# Shaping a helical minibinder against the UPF0235 protein GX536_01095

The starting design was an 83-residue minibinder of three helices, with a glycine-rich, acidic loop between the second and third. The model could not place it confidently on its target, the UPF0235 protein GX536_01095 from an Actinomycetes bacterium. All structures and binding outcomes described here were computed, and none was measured.

Target sequence: MYKGAPAVGVRVSPGAKQSRVQGTIGGKLKVRVAAPPEAGRANAAVLSLMAAQLGLHVSSLDIVAGSSSRDKVIAFRGIDTAGLRMRLAEVVKEAGSSG

Starting binder sequence: LARRLRIIRAEIEEVRRAMEEAEAEFAEFQRQNPERVRRFEEALEAGGGGDEDEDDPVVRVINRYYNHMFVLRLRYEILLEAL

Backbone model:
Amino acid sequence: MYKGAPAVGVRVSPGAKQSRVQGTIGGKLKVRVAAPPEAGRANAAVLSLMAAQLGLHVSSLDIVAGSSSRDKVIAFRGIDTAGLRMRLAEVVKEAGSSG
Amino acid sequence: LARRLRIIRAEIEEVRRAMEEAEAEFAEFQRQNPERVRRFEEALEAGGGGDEDEDDPVVRVINRYYNHMFVLRLRYEILLEAL
């Protein structure tokens, strides 16, 4: 958790053809974004992807660690920990099933 | 209420058992493939974006394990909060 908001670690691969959740590694979500590696663009793409995947407004998400790193931590306002966990499990199940 | 709690406790034990089985299977795989697993993890830390050889048998096993454990851990935490 980060300052009372639930959070998840994310490993980001920029420069993909389409943004998608790939799966997980080491307790982090693996994501690909269709944005250049420039930090501001990749960060915006990650937040947009995660908001869409979780059904949250992008303004409710913040990158709270690793803004210049491929390994980021995203905090989620407007959802409790159990709600985030349930939605993340569904996202990962869908990503794993597509493989 | 009492029946609901019994069901939740049984599901917690089922998830715990599944996690232990998955960990044991991966530990055995890692013992049989220590260098390949280590190199895979090092490549991810070094490059990140170019490590998508999904046809590699080691990559497939590692991805399946991490995805499975991620979902099991999330389910476990949800069940613990439901007690």

Each candidate was made from, and compared with, the best design so far, called the reference. Mutations always refer to the binder.

## 1. E77I+E81D

Two helix 3 glutamates, neither with assignable contacts, became isoleucine and aspartate. The candidate ranked lower, and the starting design remained the reference. The variant had no reliable placement either, so contacts could not explain the decline.

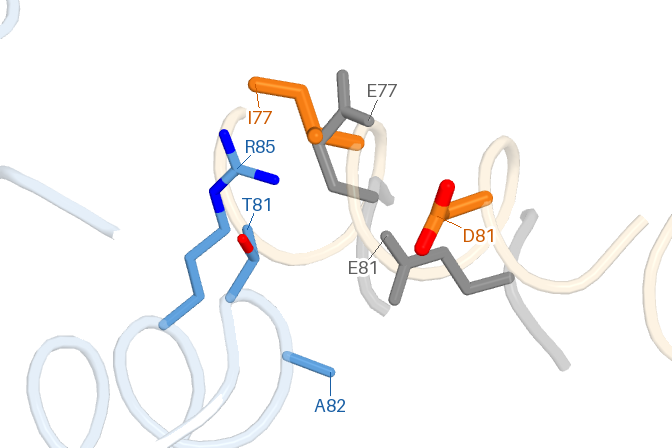
E77I+E81D near target Thr81, Ala82 and Arg85, with old side chains gray, new ones orange and target residues blue. In every panel, a dashed line is a polar contact in that particular model; only those that persist from model to model count as bonds in the text.

## 2. Y66H+R75E

Binder Tyr66 and Arg75, also on helix 3, likewise had no defined partners. Predicted binding improved, and both mutations were kept.

The binder now had a defined position: His66 made a backbone hydrogen bond with target Thr24, and Glu75 formed a salt bridge with target Lys93. The charge reversal may have turned repulsion into attraction, although neither mutation was tested alone.

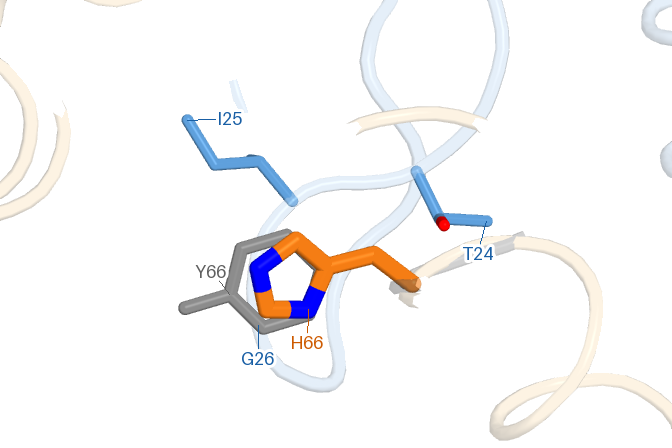
Y66H beside target Thr24, Ile25 and Gly26.

## 3. F40M+E81D

Binder Phe40, on helix 2, grazed target Ile25, while binder Glu81 just reached target Arg85. The ranking was essentially unchanged, so the reference stood.

Asp81 formed a salt bridge with Arg85, but Met40 found no lasting partner and binder Gly49 lost its backbone hydrogen bond to target Lys30. The gain and losses may have cancelled.

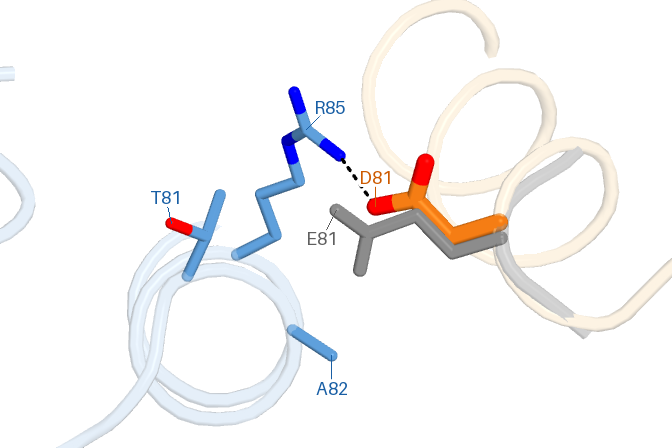
E81D with target Thr81, Ala82 and Arg85.

## 4. L74M+E77V

On helix 3, binder Leu74 rested against target Arg85, Leu88 and Ala89, and binder Glu77 formed a salt bridge with that arginine. By the model, the candidate was less likely to bind, and it was dropped.

It could no longer be placed reliably. Valine lacks glutamate's charge and favors helices less, which, together with the more flexible methionine, may have loosened this patch.

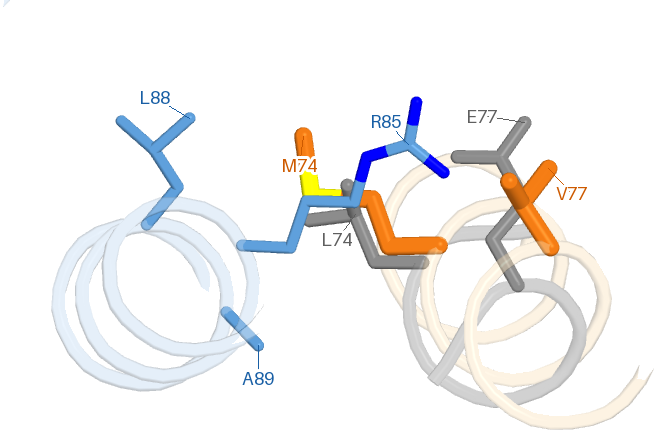
L74M+E77V near target Arg85, Leu88 and Ala89.

## 5. L1S+G49D

The binder's terminal Leu1 had no consistent target contact, and its loop residue Gly49 made a backbone hydrogen bond with target Lys30. This candidate ranked higher and became the reference.

Asp49 gained a hydrogen bond to target Ser13 and a salt bridge with target Arg70, while Ser1 stayed unengaged. A carboxylate plausibly suited this basic surface, though its contribution was not isolated.

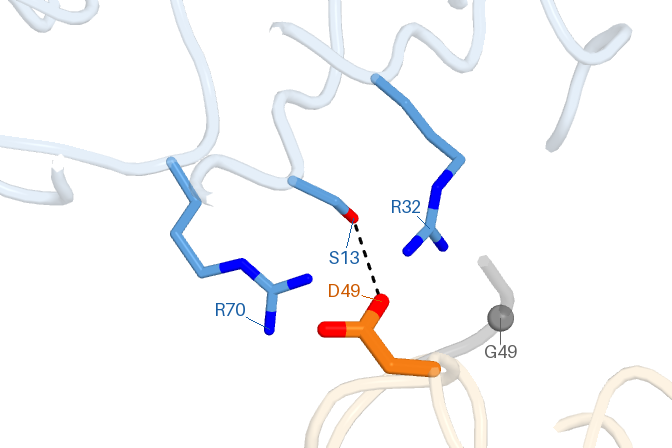
G49D with target Ser13, Arg32 and Arg70, the earlier binder superimposed on the new pose.

## 6. F70W+I78S

Binder Phe70, on helix 3, nestled among target Thr24, Gly27, Lys28, Leu29 and Val92. Farther along the helix, Ile78 met target Arg85 and Met86. Predicted binding was reduced, and neither mutation was kept.

Trp70 hydrogen-bonded to the Gly27 backbone and reached target Leu88, but left Lys28 and Leu29. Ser78 only brushed Arg85. Although binder Asp51 gained a salt bridge with target Arg32, binder Leu44 and His66 lost backbone hydrogen bonds. The larger ring may have shifted the interface while serine removed nonpolar packing.

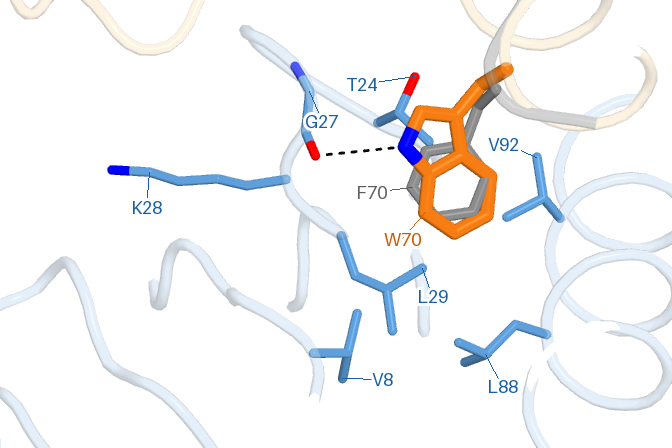
F70W among target Thr24, Gly27, Lys28, Leu29, Leu88 and Val92.

## 7. E41Y+L44Y

On binder helix 2, Glu41 had no regular partner, whereas Leu44 touched target Ile25 and made a backbone hydrogen bond with target Arg11. The model judged the candidate more likely to bind, and both tyrosines were carried forward.

Both lay against Ile25, and Tyr44 also packed against Arg11. Together, the broad rings probably covered this exposed nonpolar spot more fully.

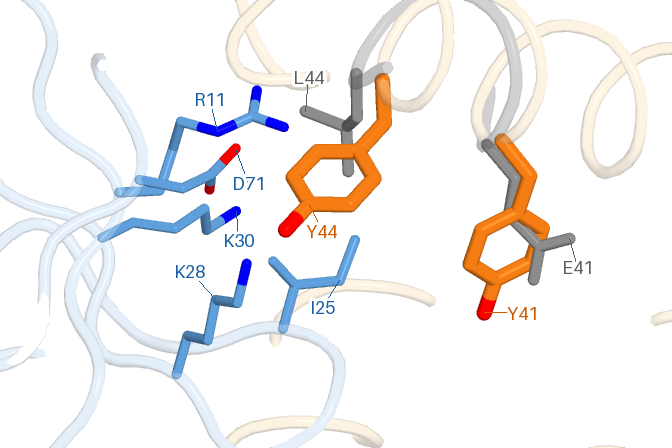
E41Y+L44Y near target Arg11, Ile25, Lys28 and Lys30.

## 8. D51Y+E77N+I78V+E81S

In the binder loop, Asp51 hydrogen-bonded to target Gln22 and paired with target Arg32. Binder Glu77, Ile78 and, marginally, Glu81 contacted target Arg85. The candidate ranked lower and was set aside.

Tyr51 and Ser81 made no persistent contacts. Asn77 still touched Arg85, and Val78 preserved the isoleucine's contacts. With that packing retained, the lost salt bridges at binder positions 51 and 77 offered the likeliest explanation.

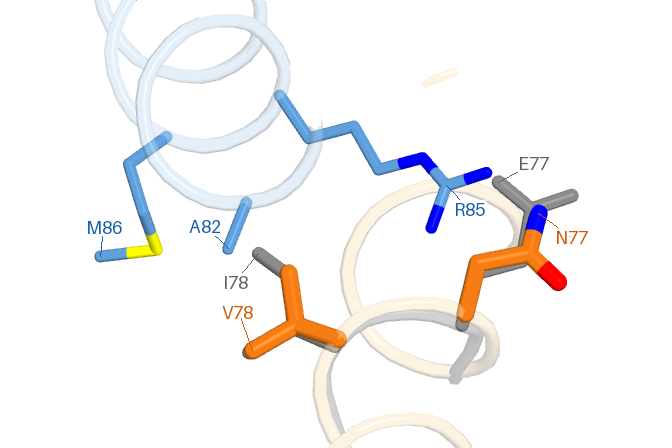
E77N+I78V beside target Ala82, Arg85 and Met86.

## 9. D51L+F70L+L74V+E77D

These mutations altered binder Asp51 and Glu77, the partners of target Arg32 and Arg85, and shrank binder Phe70 and Leu74, whose contacts included target Val92 and Ala89, respectively. Predicted binding fell sharply, leaving the reference in place.

No dependable pose emerged. Removing nonpolar bulk and a loop charge together may have left too little to anchor the binder.

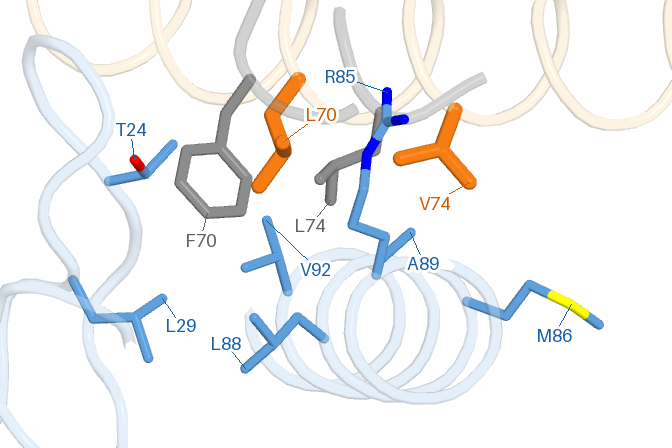
F70L+L74V with target Thr24, Arg85, Leu88, Ala89 and Val92.

## 10. Y41E+E54L+F70H+E77W

Binder Tyr41 covered target Ile25, and binder Glu54, in the loop, bridged target Arg20 and Arg32. On helix 3, Phe70 lay between target Thr24 and Val92, and Glu77 paired with target Arg85. The candidate ranked far lower and was discarded.

Its position became uncertain. Nonpolar contacts had been made more polar and charged contacts nonpolar, probably mismatching several patches at once.

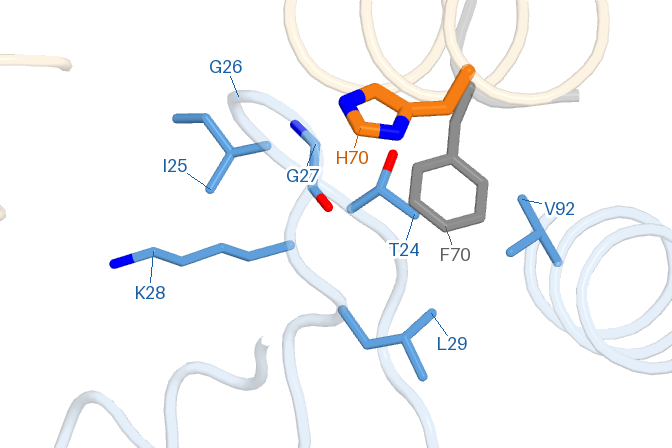
F70H near target Thr24, Gly27, Leu29 and Val92, the variant superimposed on the earlier design's pose.

## 11. Y44D+L74R+E77R+E81D

Binder Tyr44 leaned on target Arg11 and Ile25, while binder Leu74, Glu77 and Glu81 clustered around target Arg85. By the model, binding became much less likely, and the reference was retained.

Asp44 formed salt bridges with target Arg11 and Lys30, and Arg74 hydrogen-bonded to the backbone of target Ala7. However, Arg77 and Asp81 were disengaged, and binder Val71 lost target Lys93. Placing arginines near Arg85 probably cost more than the new bonds returned.

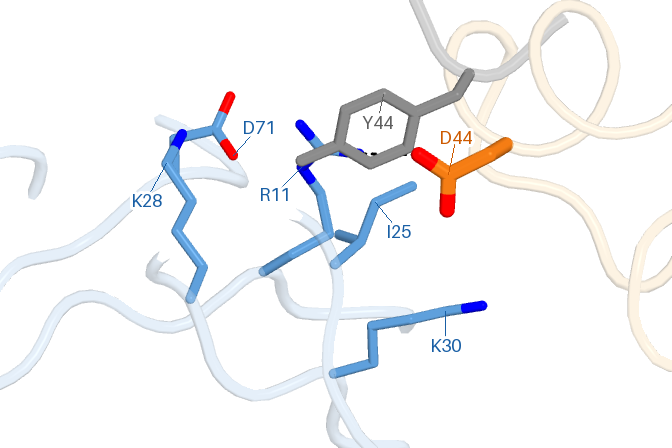
Y44D with target Arg11, Ile25 and Lys30.

## 12. Y44Q+D51N+E52P+H66Y

Binder Tyr44 and His66 both touched target Ile25. In the loop, Asp51 paired with target Arg32, which binder Glu52 only skimmed. Predicted binding was reduced, so none of the mutations was adopted.

Gln44 kept Ile25 and made a backbone hydrogen bond with target Arg70, and Tyr66 added target Gly26. But Asn51 retained only glancing contacts, Pro52 had no steady ones, and binder Tyr41 left Ile25. Lost charge pairing and aromatic cover may both have mattered.

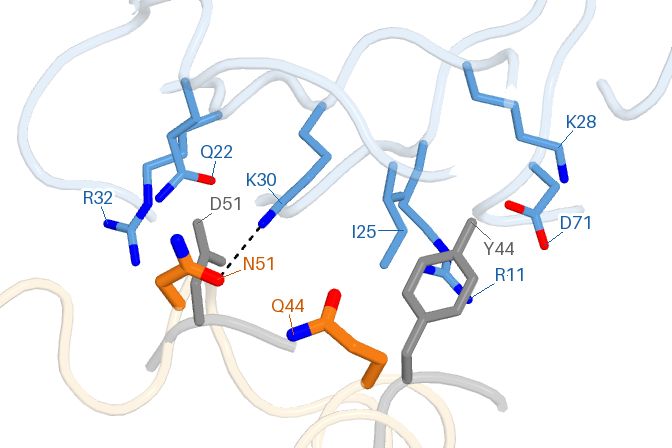
Y44Q+D51N near target Arg11, Gln22, Ile25 and Arg32.

## 13. F70L+E81D

Binder Phe70 contacted target Thr24, Gly27, Leu29 and Val92, whereas binder Glu81 hardly reached target Arg85. The candidate ranked far below the reference and was rejected.

The model found no convincing placement. Because E81D had been tolerated in candidate 3, albeit in another background, suspicion fell on F70L. Leucine may have been too small to span the space filled by the flat ring.

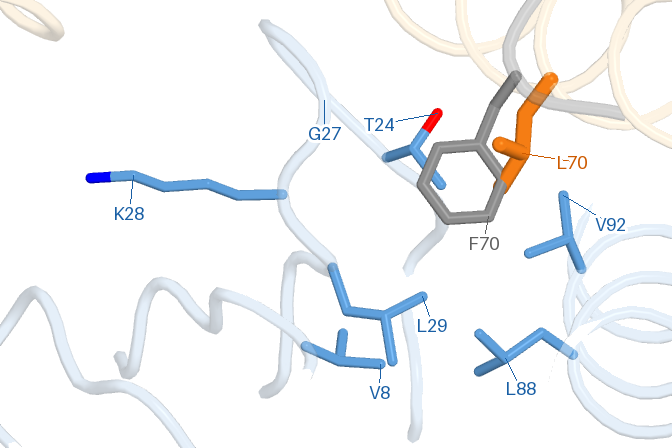
F70L among target Thr24, Gly27, Leu29 and Val92.

## 14. H66Y+E77S

Binder His66 touched target Ile25 and made a backbone hydrogen bond with target Thr24, while binder Glu77 paired with target Arg85. This pair of mutations lowered the ranking and was not kept.

Ser77 touched Arg85 without a salt bridge. Tyr66 preserved the histidine's contacts and added target Gly26, but binder Tyr41 again lost Ile25, as in candidate 12. The recurrence suggested that the larger ring at position 66 displaced Tyr41.

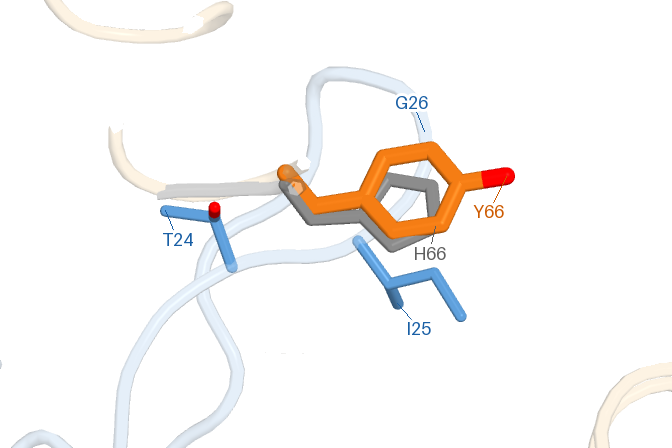
H66Y beside target Thr24, Ile25 and Gly26.

## 15. E13A+A18K+G50P+L74V

Binder Glu13 and Ala18, on helix 1, and Gly50, in the loop, had no sustained target contacts. Binder Leu74 met target Arg85, Leu88 and Ala89. Predicted binding improved, and the reference took on all four mutations.

Ala13, Lys18 and Pro50 remained unengaged. Val74 gave up Leu88, while binder Phe70 left target Leu29 and gained Arg85, Leu88 and Ala89. Binder Glu77 and Ile78 lost their packing against Arg85, though the salt bridge survived. Valine may have made room for the ring, and proline may have stiffened the loop, but these effects were not separated.

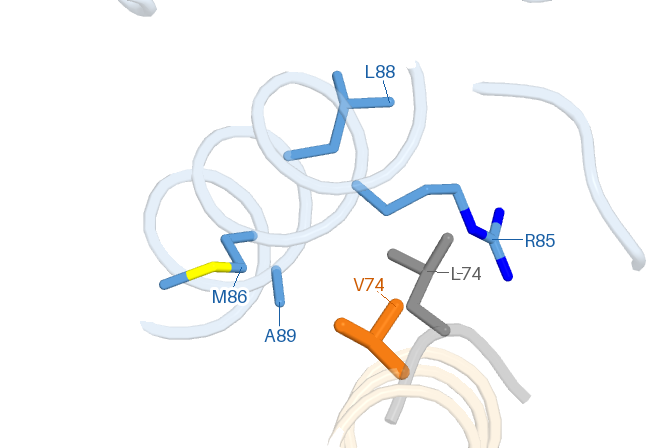
L74V with target Arg85, Met86, Leu88 and Ala89.

## 16. E52N+N67Q

Binder Glu52 lightly touched target Arg32. Asn67, on helix 3, hydrogen-bonded to the backbone and side chain of target Thr24 and rested on target Val92. The model rated the candidate less likely to bind, and the reference stayed.

Gln67 bonded instead to the backbone of target Gln22. Asn52 gained hydrogen bonds to target Ser13 and Lys30, while binder Asp49 exchanged Arg32 for target Lys30 and Arg70. Binder Tyr41 also slipped off target Ile25. The longer amide and rearranged loop contacts may have fitted less well despite the new bonds.

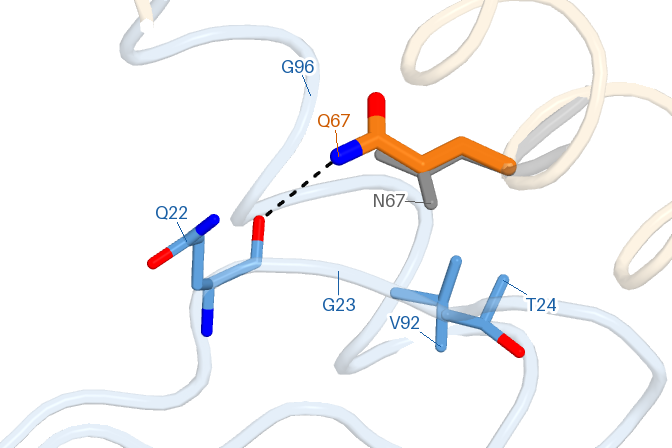
N67Q near target Gln22, Gly23, Thr24 and Val92.

## 17. Y44E+D49A

In this reference, binder Tyr44 lay against target Arg11 and Ile25, and binder Asp49 paired with target Arg32. The candidate ranked lower and was not carried forward.

Glu44 gained a salt bridge with target Lys30, but binder Asp51 lost its own, and Ala49 merely grazed Arg32. Binder Phe70 also lost target Arg85 and Ala89. The new acid seemed to take over an existing partner, leaving the other losses uncompensated.

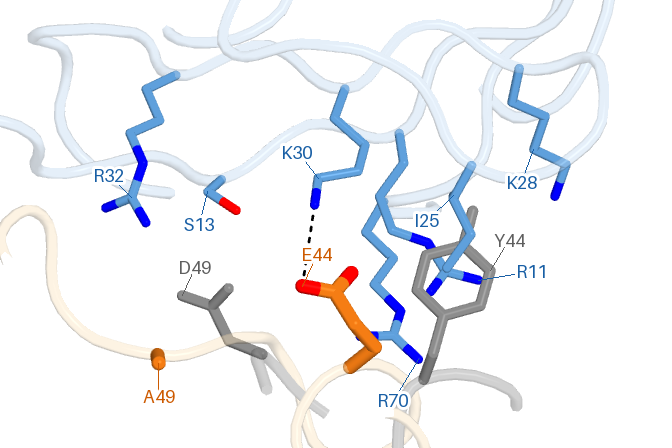
Y44E+D49A with target Arg11, Ile25, Lys30 and Arg32.

## 18. N67T+E77N

Binder Asn67 supplied hydrogen bonds to target Thr24, and binder Glu77 a salt bridge to target Arg85. Predicted binding was greatly reduced, and both mutations were dropped.

Thr67 kept only the packing against target Val92, which binder Val71 no longer reached, and Asn77 found no stable partner. Helix 3 had probably lost polar anchors at two separate points.

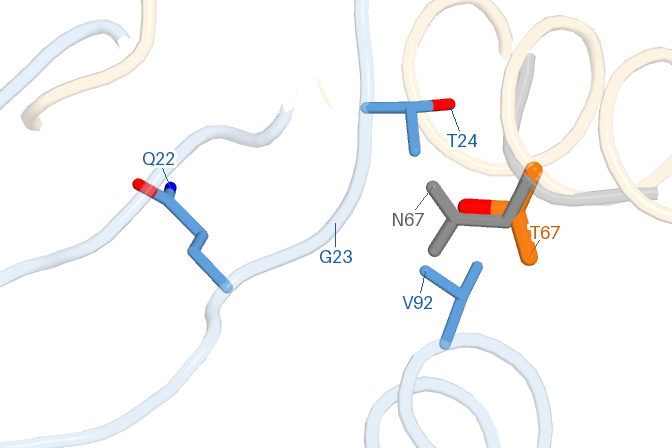
N67T beside target Gln22, Gly23, Thr24 and Val92.

## 19. E54I+N63T+H66R+E77K

Binder Glu54 engaged target Arg20, Gln22 and Arg32. Along helix 3, Asn63 hydrogen-bonded to target Lys30, His66 met target Thr24 and Ile25, and Glu77 paired with target Arg85. The ranking dropped steeply, and the reference held.

The variant could not be positioned with confidence. Removing acids and adding positive charges likely set it against this basic surface.

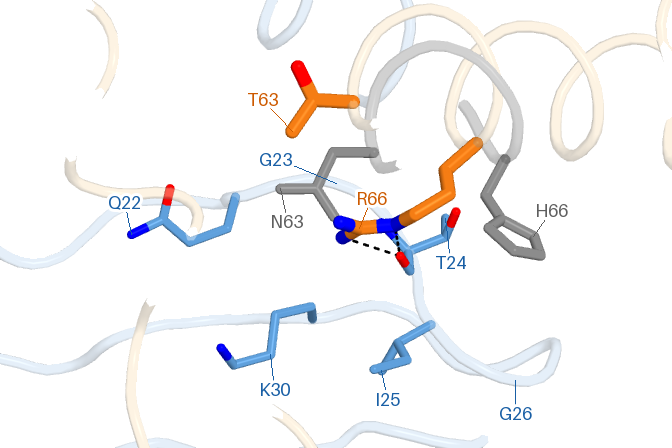
N63T+H66R near target Gln22, Thr24, Ile25 and Lys30.

## The resulting design and what the target favored

Candidate 15 was the best overall. It carried L1S+E13A+A18K+E41Y+L44Y+G49D+G50P+Y66H+L74V+R75E, ranked far above the start and had a confidently predicted interface.

Final binder sequence: SARRLRIIRAEIAEVRRKMEEAEAEFAEFQRQNPERVRRFYEAYEAGGDPDEDEDDPVVRVINRYHNHMFVLRVEYEILLEAL

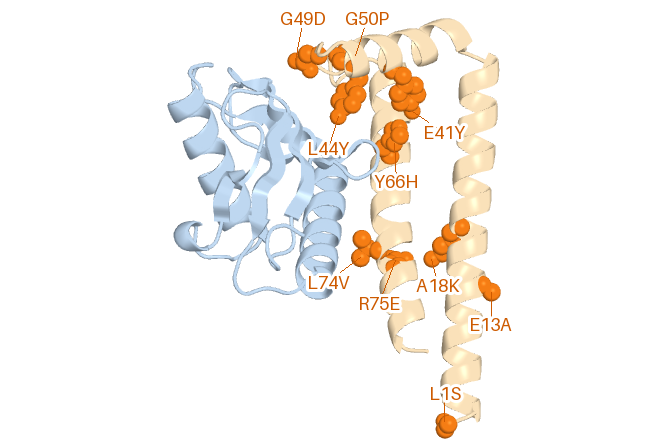
The final complex, with the target pale blue, the binder pale orange and side chains that differ from the start shown as orange spheres.

Because mutations always came in groups, preferences at single positions remained inferences. At the center, the predictions favored phenylalanine at binder position 70, spanning target Thr24 and Gly27 and the target helix from Arg85 to Val92. Binder Val71, Val74 and Ile78 extended this nonpolar contact along that helix. Beside it, binder Tyr41, Tyr44 and the compact His66 covered target Ile25, while the short amides of binder Asn63 and Asn67 hydrogen-bonded to target Lys30 and Thr24, respectively.

Around this core, the predictions favored acids: binder Asp49, Asp51 and Glu54 facing the target's Arg20, Lys30 and Arg32 cluster, and binder Glu77 facing target Arg85. Every candidate that replaced Glu77 ranked lower. Binder Gly47 and Gly48 added backbone hydrogen bonds to target Arg70 and Arg11.

The predictions disfavored designs that replaced binder Phe70 or Asn67, removed the helix 2 tyrosines, stripped the contacting acids from the loop or placed positive charge near target Arg85. New salt bridges or hydrogen bonds elsewhere did not rescue predicted binding when those features were lost.